# Antibody Fv substitutions against a fungal DUF1748 protein

The target is a DUF1748-domain-containing protein from Fungi.

Target sequence: MLGKVAHIGFDVILLSGFLAGVKRSTGITPNLESIENKDVKYYSQKYLDLGERAFDWSVAYLGSSEYFTRK

Starting Fv, with heavy (H:) and light (L:) chains each numbered sequentially: VH: QITLKESGPTLVKPTQTLTLTCTVSGFPLTFYNFHWIRQPPGKALEWLGVIEIQGSTNYNAAFMSRLTITKDNSKNQVVLTMNNMDPVDTATYYCARELFFGPYAGYWGQGTLVTVSS VL: DIQMTQSPSSLSASVGDRVTITCKASQDIYIDLAWYQQKPGKAPKLLIYDATTRFTGVPDRFSGSGYGTDFTFTISSLQPEDIATYFCQQVFSDQPTFGQGTKLEIK

The two are predicted to dock like this:
Amino acid sequence: MLGKVAHIGFDVILLSGFLAGVKRSTGITPNLESIENKDVKYYSQKYLDLGERAFDWSVAYLGSSEYFTRK
Amino acid sequence: QITLKESGPTLVKPTQTLTLTCTVSGFPLTFYNFHWIRQPPGKALEWLGVIEIQGSTNYNAAFMSRLTITKDNSKNQVVLTMNNMDPVDTATYYCARELFFGPYAGYWGQGTLVTVSS
Amino acid sequence: DIQMTQSPSSLSASVGDRVTITCKASQDIYIDLAWYQQKPGKAPKLLIYDATTRFTGVPDRFSGSGYGTDFTFTISSLQPEDIATYFCQQVFSDQPTFGQGTKLEIK
């Protein structure tokens, strides 16, 4: 139970970061303007914001590592 | 120990450009977003802008024509530049670091009072 | 811009009193609200974020509640060191704004 919850939590964060990467490389992002329920729209935006923060932190971390390079 | 410290001139003449430096220690500058916030004497706090991890900025619309926020990761410094100062810009200026999980100012510098007068 | 209106602008209370301060947003900000404490001559300190969550090291006597436009900050039992001005802040928009502040004094 506990291991599954942690694994699901990690996957959820990873998906949000992947979506941030897709948006930055292609401009493609979930269409939140089509969502009529404003509460669903609000929490969906918060989820995408989590991905943007995770993405920025990852870039900062990897960019400081000698094992990665910028092309 | 996380510290932020604002430094720069305390007296500026009208029309001059203000440059304030926020020097950070106890954590890497490169992993956090930073804000500048000011407080005129006896008045409410005013948000000025933010510089994000990747260097992009967002400014208060009321000041954006004369604000620039930059940073130098090698010096652990965040810099505020504000053009065309006026006596109404007299305030205590703070730099602040965001929380990791949201756009809240979790850690503040002590602030520096900047007086704009002839 | 989203305007944040605090009330009262000042209040005086005795040690041990329950103190309540309110903050009203000009539009729905969900839970995107913070409370700060500012002692005279000092920088603000973050107390509450996401409307209800205490920041690290903040005593249990401080609490926040609310959703949407109406928010409440409470000190359950006022202590002498709680003399300060208290501010709310919305972070819902990309143009964060602060309330005017509530000055708290002890009788």
């Amino acid at each position: 139970m506990l291991g599954k919850v942690a694994h699901i939590g990690f996957d959820v964060i990873l998906l949000s970061g992947f979506l941030a990467g897709v948006k930055r490389s292609t401009g493609i992002t979930p269409n939140l303007e089509s969502i009529e329920n404003k509460d669903v729209k609000y929490y969906s935006q918060k989820y995408l914001d989590l991905g943007e923060r995770a993405f920025d932190w990852s870039v900062a971390y990897l960019g400081s590592s000698e094992y990665f390079t910028r092309k | 120990q996380i510290t932020l410290k604002e430094s720069g001139p305390t007296l500026v003449k009208p029309t001059q450009t203000l440059t304030l430096t926020c020097t950070v220690s106890g954590f890497p500058l490169t992993f956090y977003n930073f804000h500048w916030i000011r407080q005129p004497p006896g008045k409410a706090l005013e948000w000025l802008g933010v510089i994000e991890i990747q260097g992009s900025t967002n400014y208060n619309a009321a000041f954006m024509s004369r604000l620039t926020i930059t940073k130098d990761n090698s010096k652990n410094q965040v810099v505020l530049t504000m053009n065309n100062m006026d006596p109404v810009d007299t305030a205590t200026y703070y730099c602040a670091r965001e929380l990791f999980f949201g756009p809240y100012a979790g850690y503040w510098g002590q602030g520096t009072l900047v007086t704009v007068s002839s | 811009d989203i305007q944040m209106t605090q009330s009262p602008s000042s209040l005086s209370a005795s040690v041990g009193d329950r103190v309540t301060i309110t903050c009203k947003a000009s539009q729905d900000i969900y839970i995107d609200l913070a409370w700060y404490q500012q002692k005279p001559g000092k920088a603000p300190k973050l107390l509450i974020y996401d409307a209800t969550t205490r920041f690290t090291g903040v005593p249990d006597r401080f609490s926040g509640s609310g959703y949407g436009t109406d928010f409440t900050f409470t000190i359950s039992s006022l202590q002498p060191e709680d003399i300060a001005t208290y501010f709310c802040q919305q972070v819902f928009s990309d143009q964060p704004t602060f309330g005017q502040g509530t000055k708290l004094e002890i009788k």

All structures and binding effects described here are computed predictions, not laboratory measurements.

## Heavy-chain aromatics and CDR-L1

The H:Phe31→Val + H:Phe100→Glu mutant shows essentially unchanged predicted binding. H:Phe31 lies against target Trp57, Ala60 and Tyr61, whereas the smaller valine reaches only Ala60. H:Glu100 gives up packing on target Trp57 and a backbone hydrogen bond to Arg53. H:Gln54 leaves target Val59, but H:Glu52 also moves away from the like-charged target Asp56, which may offset the losses. The starting design remains the template.

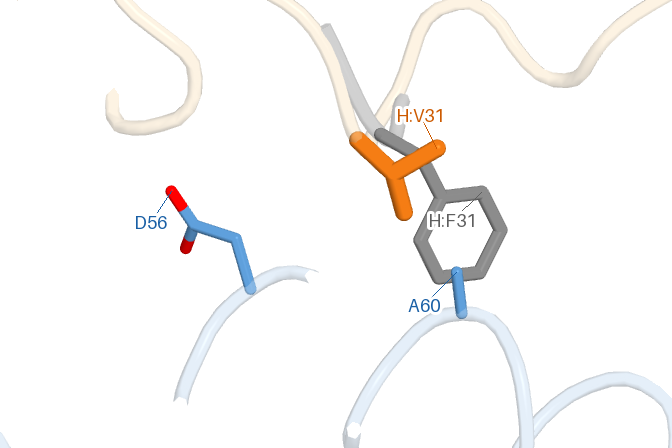
H:Phe31→Val near target Asp56 and Ala60, with the old binder laid onto the new pose (old side chain gray, new one orange, target residues blue). These views use one predicted model apiece and draw its polar contacts as dashes; only those that persist from model to model count as bonds in the text.

Mutant H:Thr30→Leu + L:Asp32→Tyr, modelled against the target, gives a large loss in affinity. H:Thr30 only grazes target Ala60, but L:Asp32 forms a salt bridge with target Lys46 and both packs against and hydrogen-bonds to Tyr42. Losing this carboxylate is the likelier cause, although the mutant yields no reliable pose to inspect.

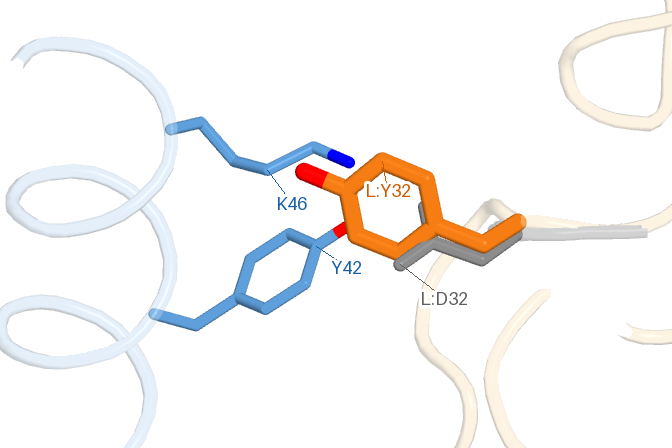
L:Asp32→Tyr overlaid on the template's pose, beside target Tyr42 and Lys46.

The H:Gln54→Gly + L:Asp32→Arg mutant is predicted to be a far weaker binder than the template, and its placement is uncertain. Glycine lacks the side chain that meets target Val59, while arginine would put a positive charge beside target Lys46. Either could contribute.

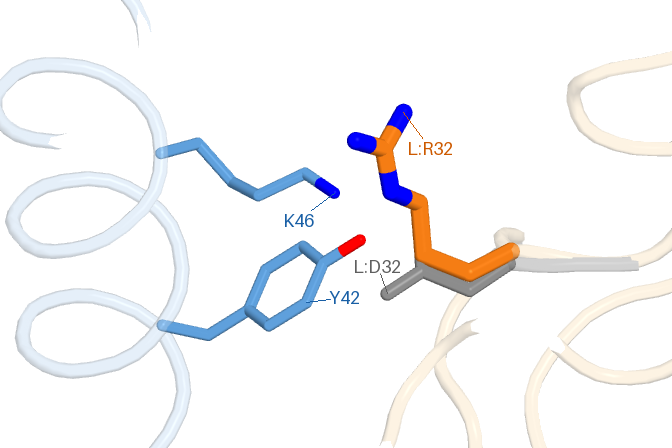
L:Asp32→Arg overlaid on the template's pose, beside target Tyr42 and Lys46.

Grafting L:Tyr30→Val onto the template leaves its predicted grip about the same. Valine still packs against target Tyr42, but loses the hydrogen bond to the Lys38 backbone and both the hydrogen bond and packing with Asp39. Neighbours appear to compensate: L:Ile31 settles against target Tyr42, and L:Tyr67 meets target Lys38 and hydrogen-bonds to Asp39. The substitution is not kept.

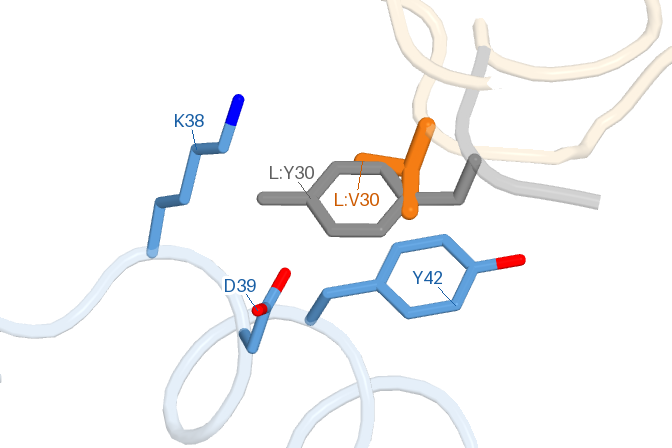
L:Tyr30→Val with target Lys38, Asp39 and Tyr42.

## CDR-H2 and the light-chain contacts

The H:Gln54→Leu mutant shows improved predicted binding. Glutamine rests against target Val59 alone, while leucine also packs against Asp56. A branched, nonpolar side chain probably fits this stretch of helix better than a polar amide does. This mutant becomes the template.

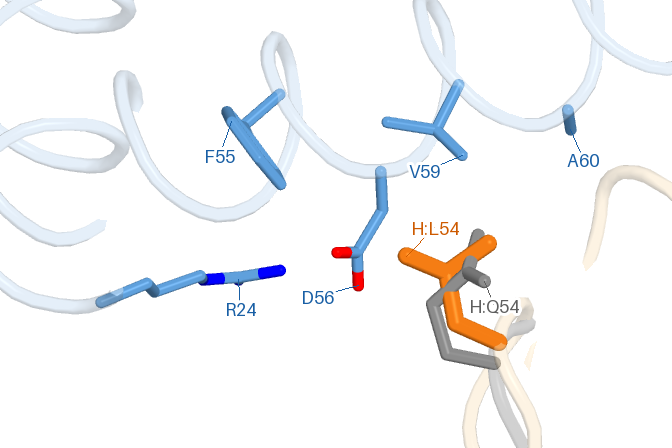
H:Gln54→Leu with target Arg24, Phe55, Asp56, Val59 and Ala60.

Mutant L:Asp32→Trp comes out with a large loss in computed affinity. No dependable pose emerges, but a bulky, neutral indole cannot replace the salt bridge to target Lys46 and may crowd Tyr42. Because the substitution is made alone, the loss traces to this position.

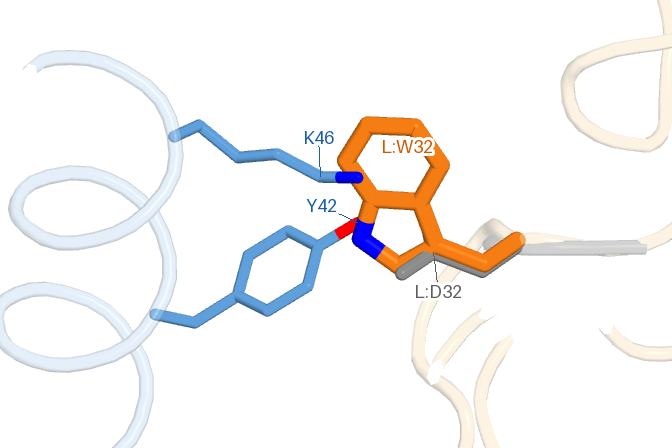
L:Asp32→Trp superimposed on the template's pose, with target Tyr42 and Lys46.

The H:Glu52→His + H:Phe100→Ile + L:Asp32→Trp mutant is expected to bind far more weakly than the template. It removes an acid near target Asp56, a ring against Trp57 and the salt bridge to Lys46, and cannot be placed with confidence. Tryptophan at L:32 is damaging by itself, so little can be learned about the heavy-chain substitutions.

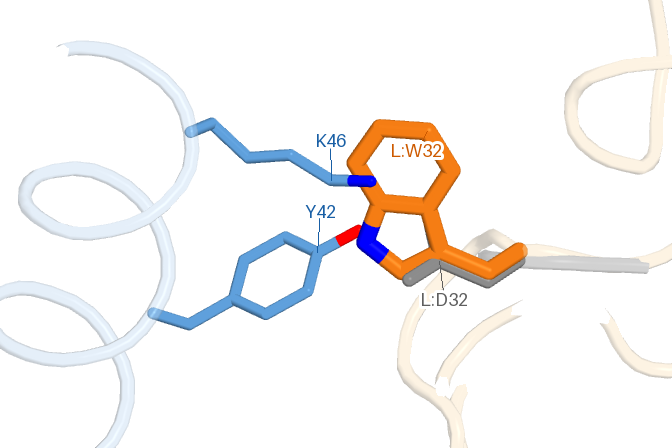
L:Asp32→Trp from the combined mutant, laid onto the template's pose near target Tyr42 and Lys46.

Grafting H:Phe100→Tyr + L:Asp32→Arg + L:Phe92→Ser onto the template greatly loosens its predicted grip. In the template, H:Phe100 lies against target Trp57 and L:Phe92 against target Tyr42. The new contacts are unresolved, but reversing the charge beside target Lys46 while removing a ring from Tyr42 plausibly undoes the light chain's hold.

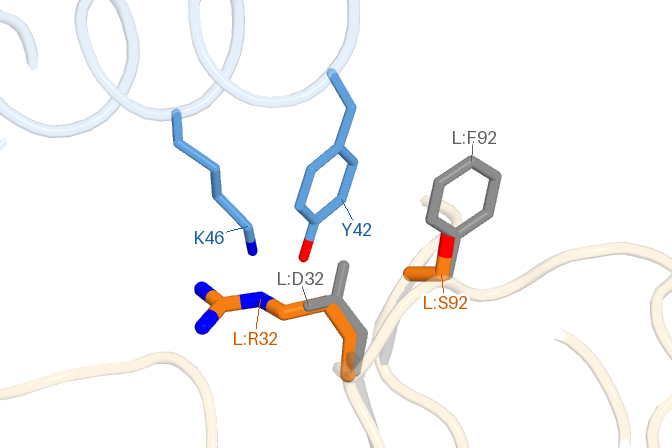
L:Asp32→Arg + L:Phe92→Ser laid onto the template's pose, with target Tyr42 and Lys46.

## The heavy-chain loops along target Arg53 to Ser64

The H:Thr30→Lys + H:Phe100→Leu mutant shows stronger computed binding. Where threonine only brushes target Ala60, the longer lysine hydrogen-bonds to Ser64. H:Leu100 trades the ring's packing on target Trp57 for a backbone hydrogen bond to Arg53, a bond also present in the starting design. Their contributions cannot be separated, and both enter the template.

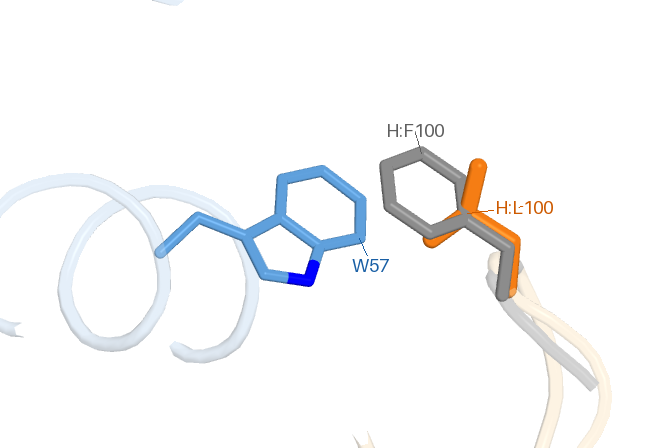
H:Phe100→Leu beside target Trp57.

Mutant H:Leu29→Val + H:Asn33→Asp, modelled against the target, gives no clear change in affinity. Neither residue at H:29 makes a lasting target contact. H:Asp33 turns a glancing contact with target Arg53 into a salt bridge, which may add little because H:Glu98 already pairs with that arginine. Neither substitution is retained.

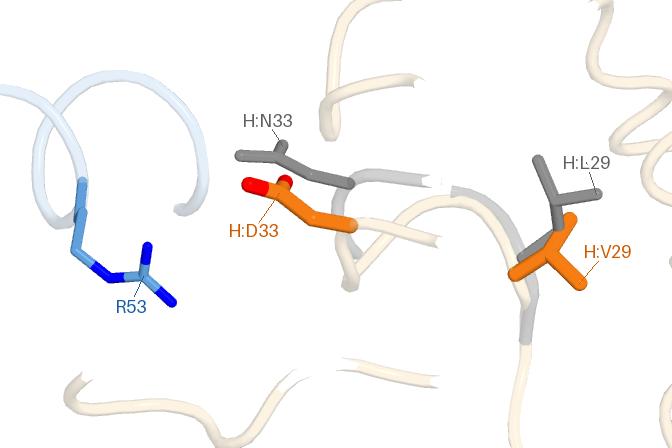
H:Leu29→Val + H:Asn33→Asp with target Arg53.

The H:Lys30→Phe + H:Leu99→Gln + H:Leu100→Tyr mutant is a far weaker predicted binder than the template. H:Phe30 loses the hydrogen bond to target Ser64 and only skims Ala60, while H:Gln99 loses a faint contact with target Arg53. H:Tyr100 packs against target Trp57 but lacks the backbone bond to Arg53. The aromatic packing apparently cannot repay these losses.

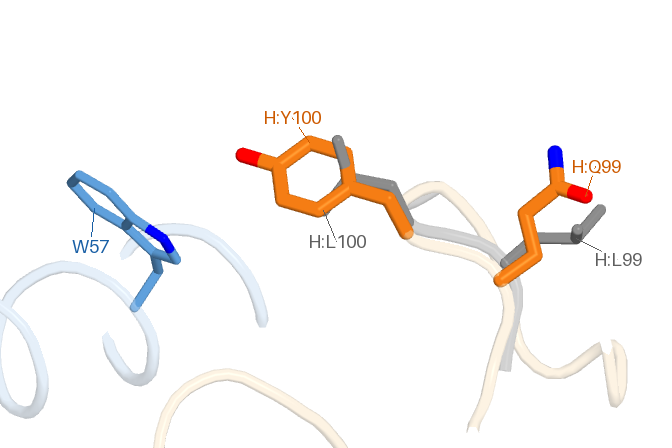
H:Leu99→Gln + H:Leu100→Tyr with target Trp57.

Grafting H:Leu54→Val + H:Glu98→Ser + H:Leu100→Phe onto the template loosens its modelled grip. Valine preserves the contacts with target Asp56 and Val59. Serine abandons the salt bridge to target Arg53, and phenylalanine replaces the backbone bond to that residue with packing against it and Trp57. The loss of polar partners for the arginine is a likely explanation.

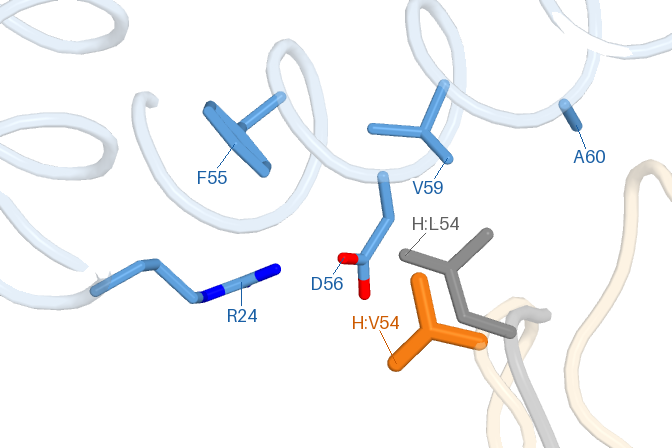
H:Leu54→Val with target Arg24, Phe55, Asp56, Val59 and Ala60.

The H:Phe31→Leu + L:Ile31→Val mutant shows about the same predicted binding. In this template H:Phe31 covers target Ala60 and Tyr61; leucine keeps both and adds Trp57. Either residue at L:31 only grazes target Tyr42. These conservative exchanges seem to be tolerated, and the template stands.

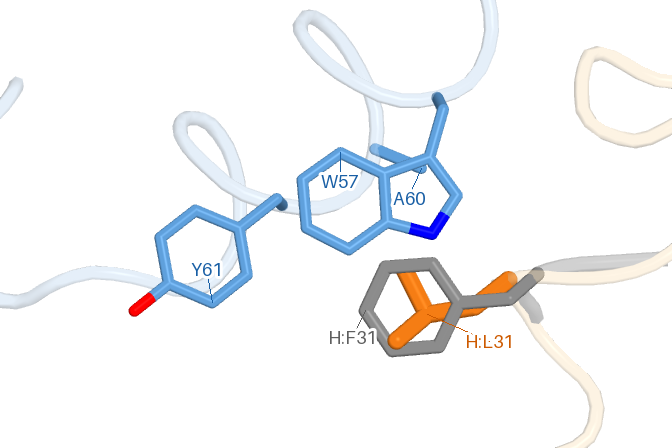
H:Phe31→Leu with target Trp57, Ala60 and Tyr61.

Mutant H:Leu54→Tyr registers a loss in computed affinity. Tyrosine keeps the contact with target Val59 but loses Asp56, suggesting that its long, flat ring fits less well than leucine's branched chain. A new backbone hydrogen bond from H:Leu99 to target Arg53 does not make up the difference.

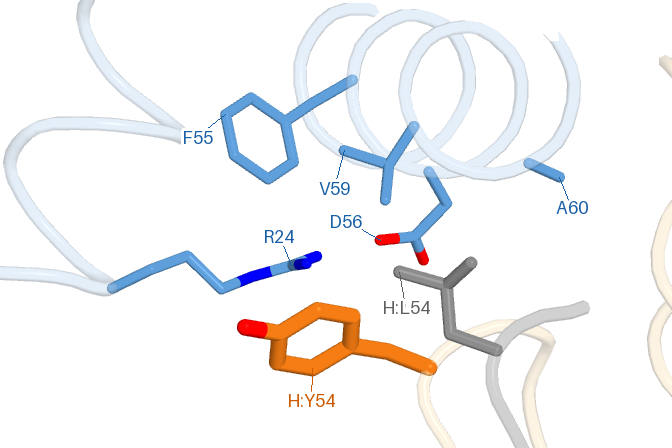
H:Leu54→Tyr with target Arg24, Phe55, Asp56, Val59 and Ala60.

## CDR-H3 and the surrounding loops

The H:Phe101→Ile + L:Asp32→Ile + L:Phe92→Ile mutant is predicted to be a much weaker binder than the template. Both light-chain positions let go of target Tyr42, and the salt bridge to Lys46 disappears. H:101 exchanges a marginal contact with target Arg53 for a backbone hydrogen bond to Lys46. H:Phe31 also gains a backbone bond to target Trp57, and H:Leu54 reaches target Ala60, but the light-chain losses seem to dominate.

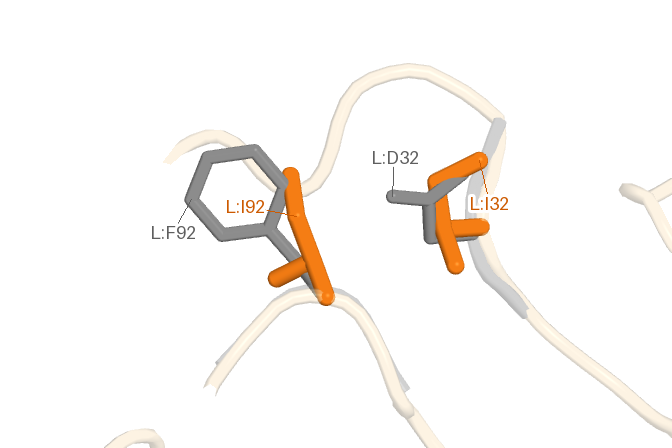
L:Asp32→Ile + L:Phe92→Ile, with the old binder laid onto the new pose.

Grafting H:Phe31→Leu alone onto the template leaves its expected grip essentially unchanged. Leucine again adds target Trp57 to the contacts with Ala60 and Tyr61, and H:Lys30 gains packing against target Ser64. This patch apparently does not require an aromatic partner. The template keeps phenylalanine.

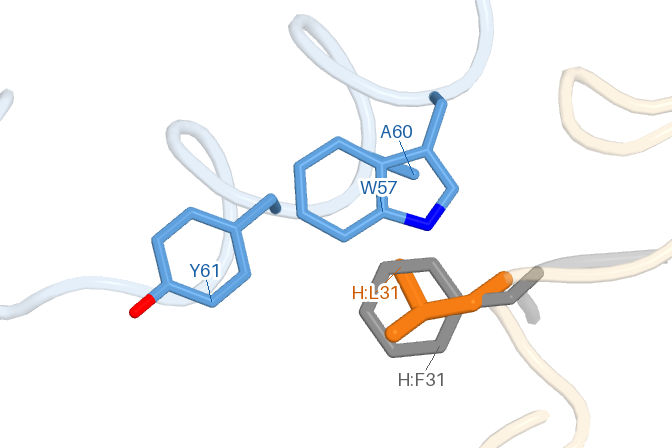
The single substitution H:Phe31→Leu with target Trp57, Ala60 and Tyr61.

The H:Lys30→Arg + H:Glu52→Lys + H:Phe101→Tyr mutant shows improved predicted binding. H:Arg30 packs against target Ser64 in place of the hydrogen bond. H:Lys52 makes only slight contact with target Asp56, but removes the negative charge that sat beside it. H:101 stays at the edge of target Arg53, to which H:Leu99 gains a backbone hydrogen bond. Relief of repulsion is a plausible contributor, though no mutant isolates it. All three substitutions pass into the template.

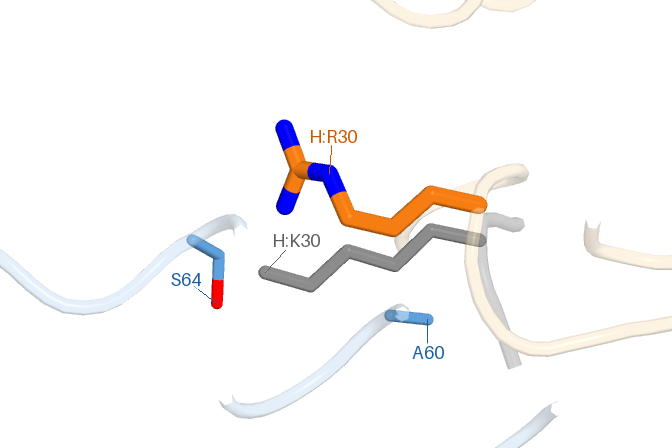
H:Lys30→Arg with target Ala60 and Ser64.

Mutant H:Ile53→Phe + H:Glu98→His, modelled against the target, gives a large loss in affinity. H:53 no longer packs against target Asp56, and H:98 loses its salt bridge to target Arg53. The pose shifts, taking H:Arg30 off target Ser64 and H:Phe31 off target Trp57 and Tyr61. One or both original residues probably help seat the heavy chain.

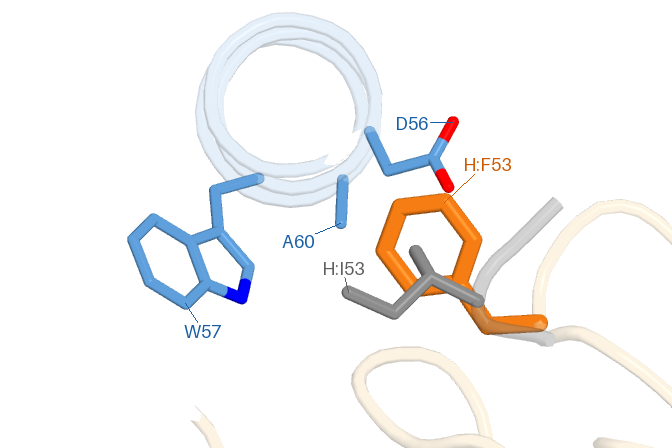
H:Ile53→Phe with target Asp56, Trp57 and Ala60.

## The whole interface

The best design carries H:Thr30→Arg + H:Glu52→Lys + H:Gln54→Leu + H:Phe100→Leu + H:Phe101→Tyr, with the light chain unchanged. It is predicted to bind far better than the start, through a confidently modelled interface.

Final sequence: VH: QITLKESGPTLVKPTQTLTLTCTVSGFPLRFYNFHWIRQPPGKALEWLGVIKILGSTNYNAAFMSRLTITKDNSKNQVVLTMNNMDPVDTATYYCARELLYGPYAGYWGQGTLVTVSS VL: DIQMTQSPSSLSASVGDRVTITCKASQDIYIDLAWYQQKPGKAPKLLIYDATTRFTGVPDRFSGSGYGTDFTFTISSLQPEDIATYFCQQVFSDQPTFGQGTKLEIK

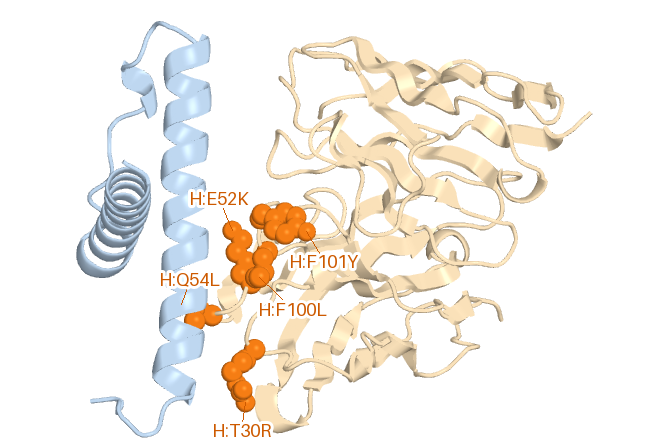
The final complex, with the target pale blue, the binder pale orange and side chains that differ from the start as orange spheres.

On the light chain, the predictions favor aspartate at L:32, facing target Tyr42 and Lys46. Every mutant with an aromatic, basic or aliphatic replacement there fares far worse, although only tryptophan is tested alone. L:Phe92 and L:Tyr30 add packing on target Tyr42, with valine tolerated at L:30, and L:Asp28 pairs with target Lys38.

On the heavy chain, they favor meeting target Arg53 with an acid at H:98 and backbone hydrogen bonds from H:Leu99 and H:Leu100. Aliphatic H:Ile53 and H:Leu54 suit the surface around target Asp56 and Val59, and either phenylalanine or leucine serves at H:31. Long basic side chains at H:30 and H:52 are supported only in combination with other substitutions. The changes to avoid are replacing L:Asp32, placing tyrosine at H:54 and, on the evidence of combined mutants, removing the acid at H:98.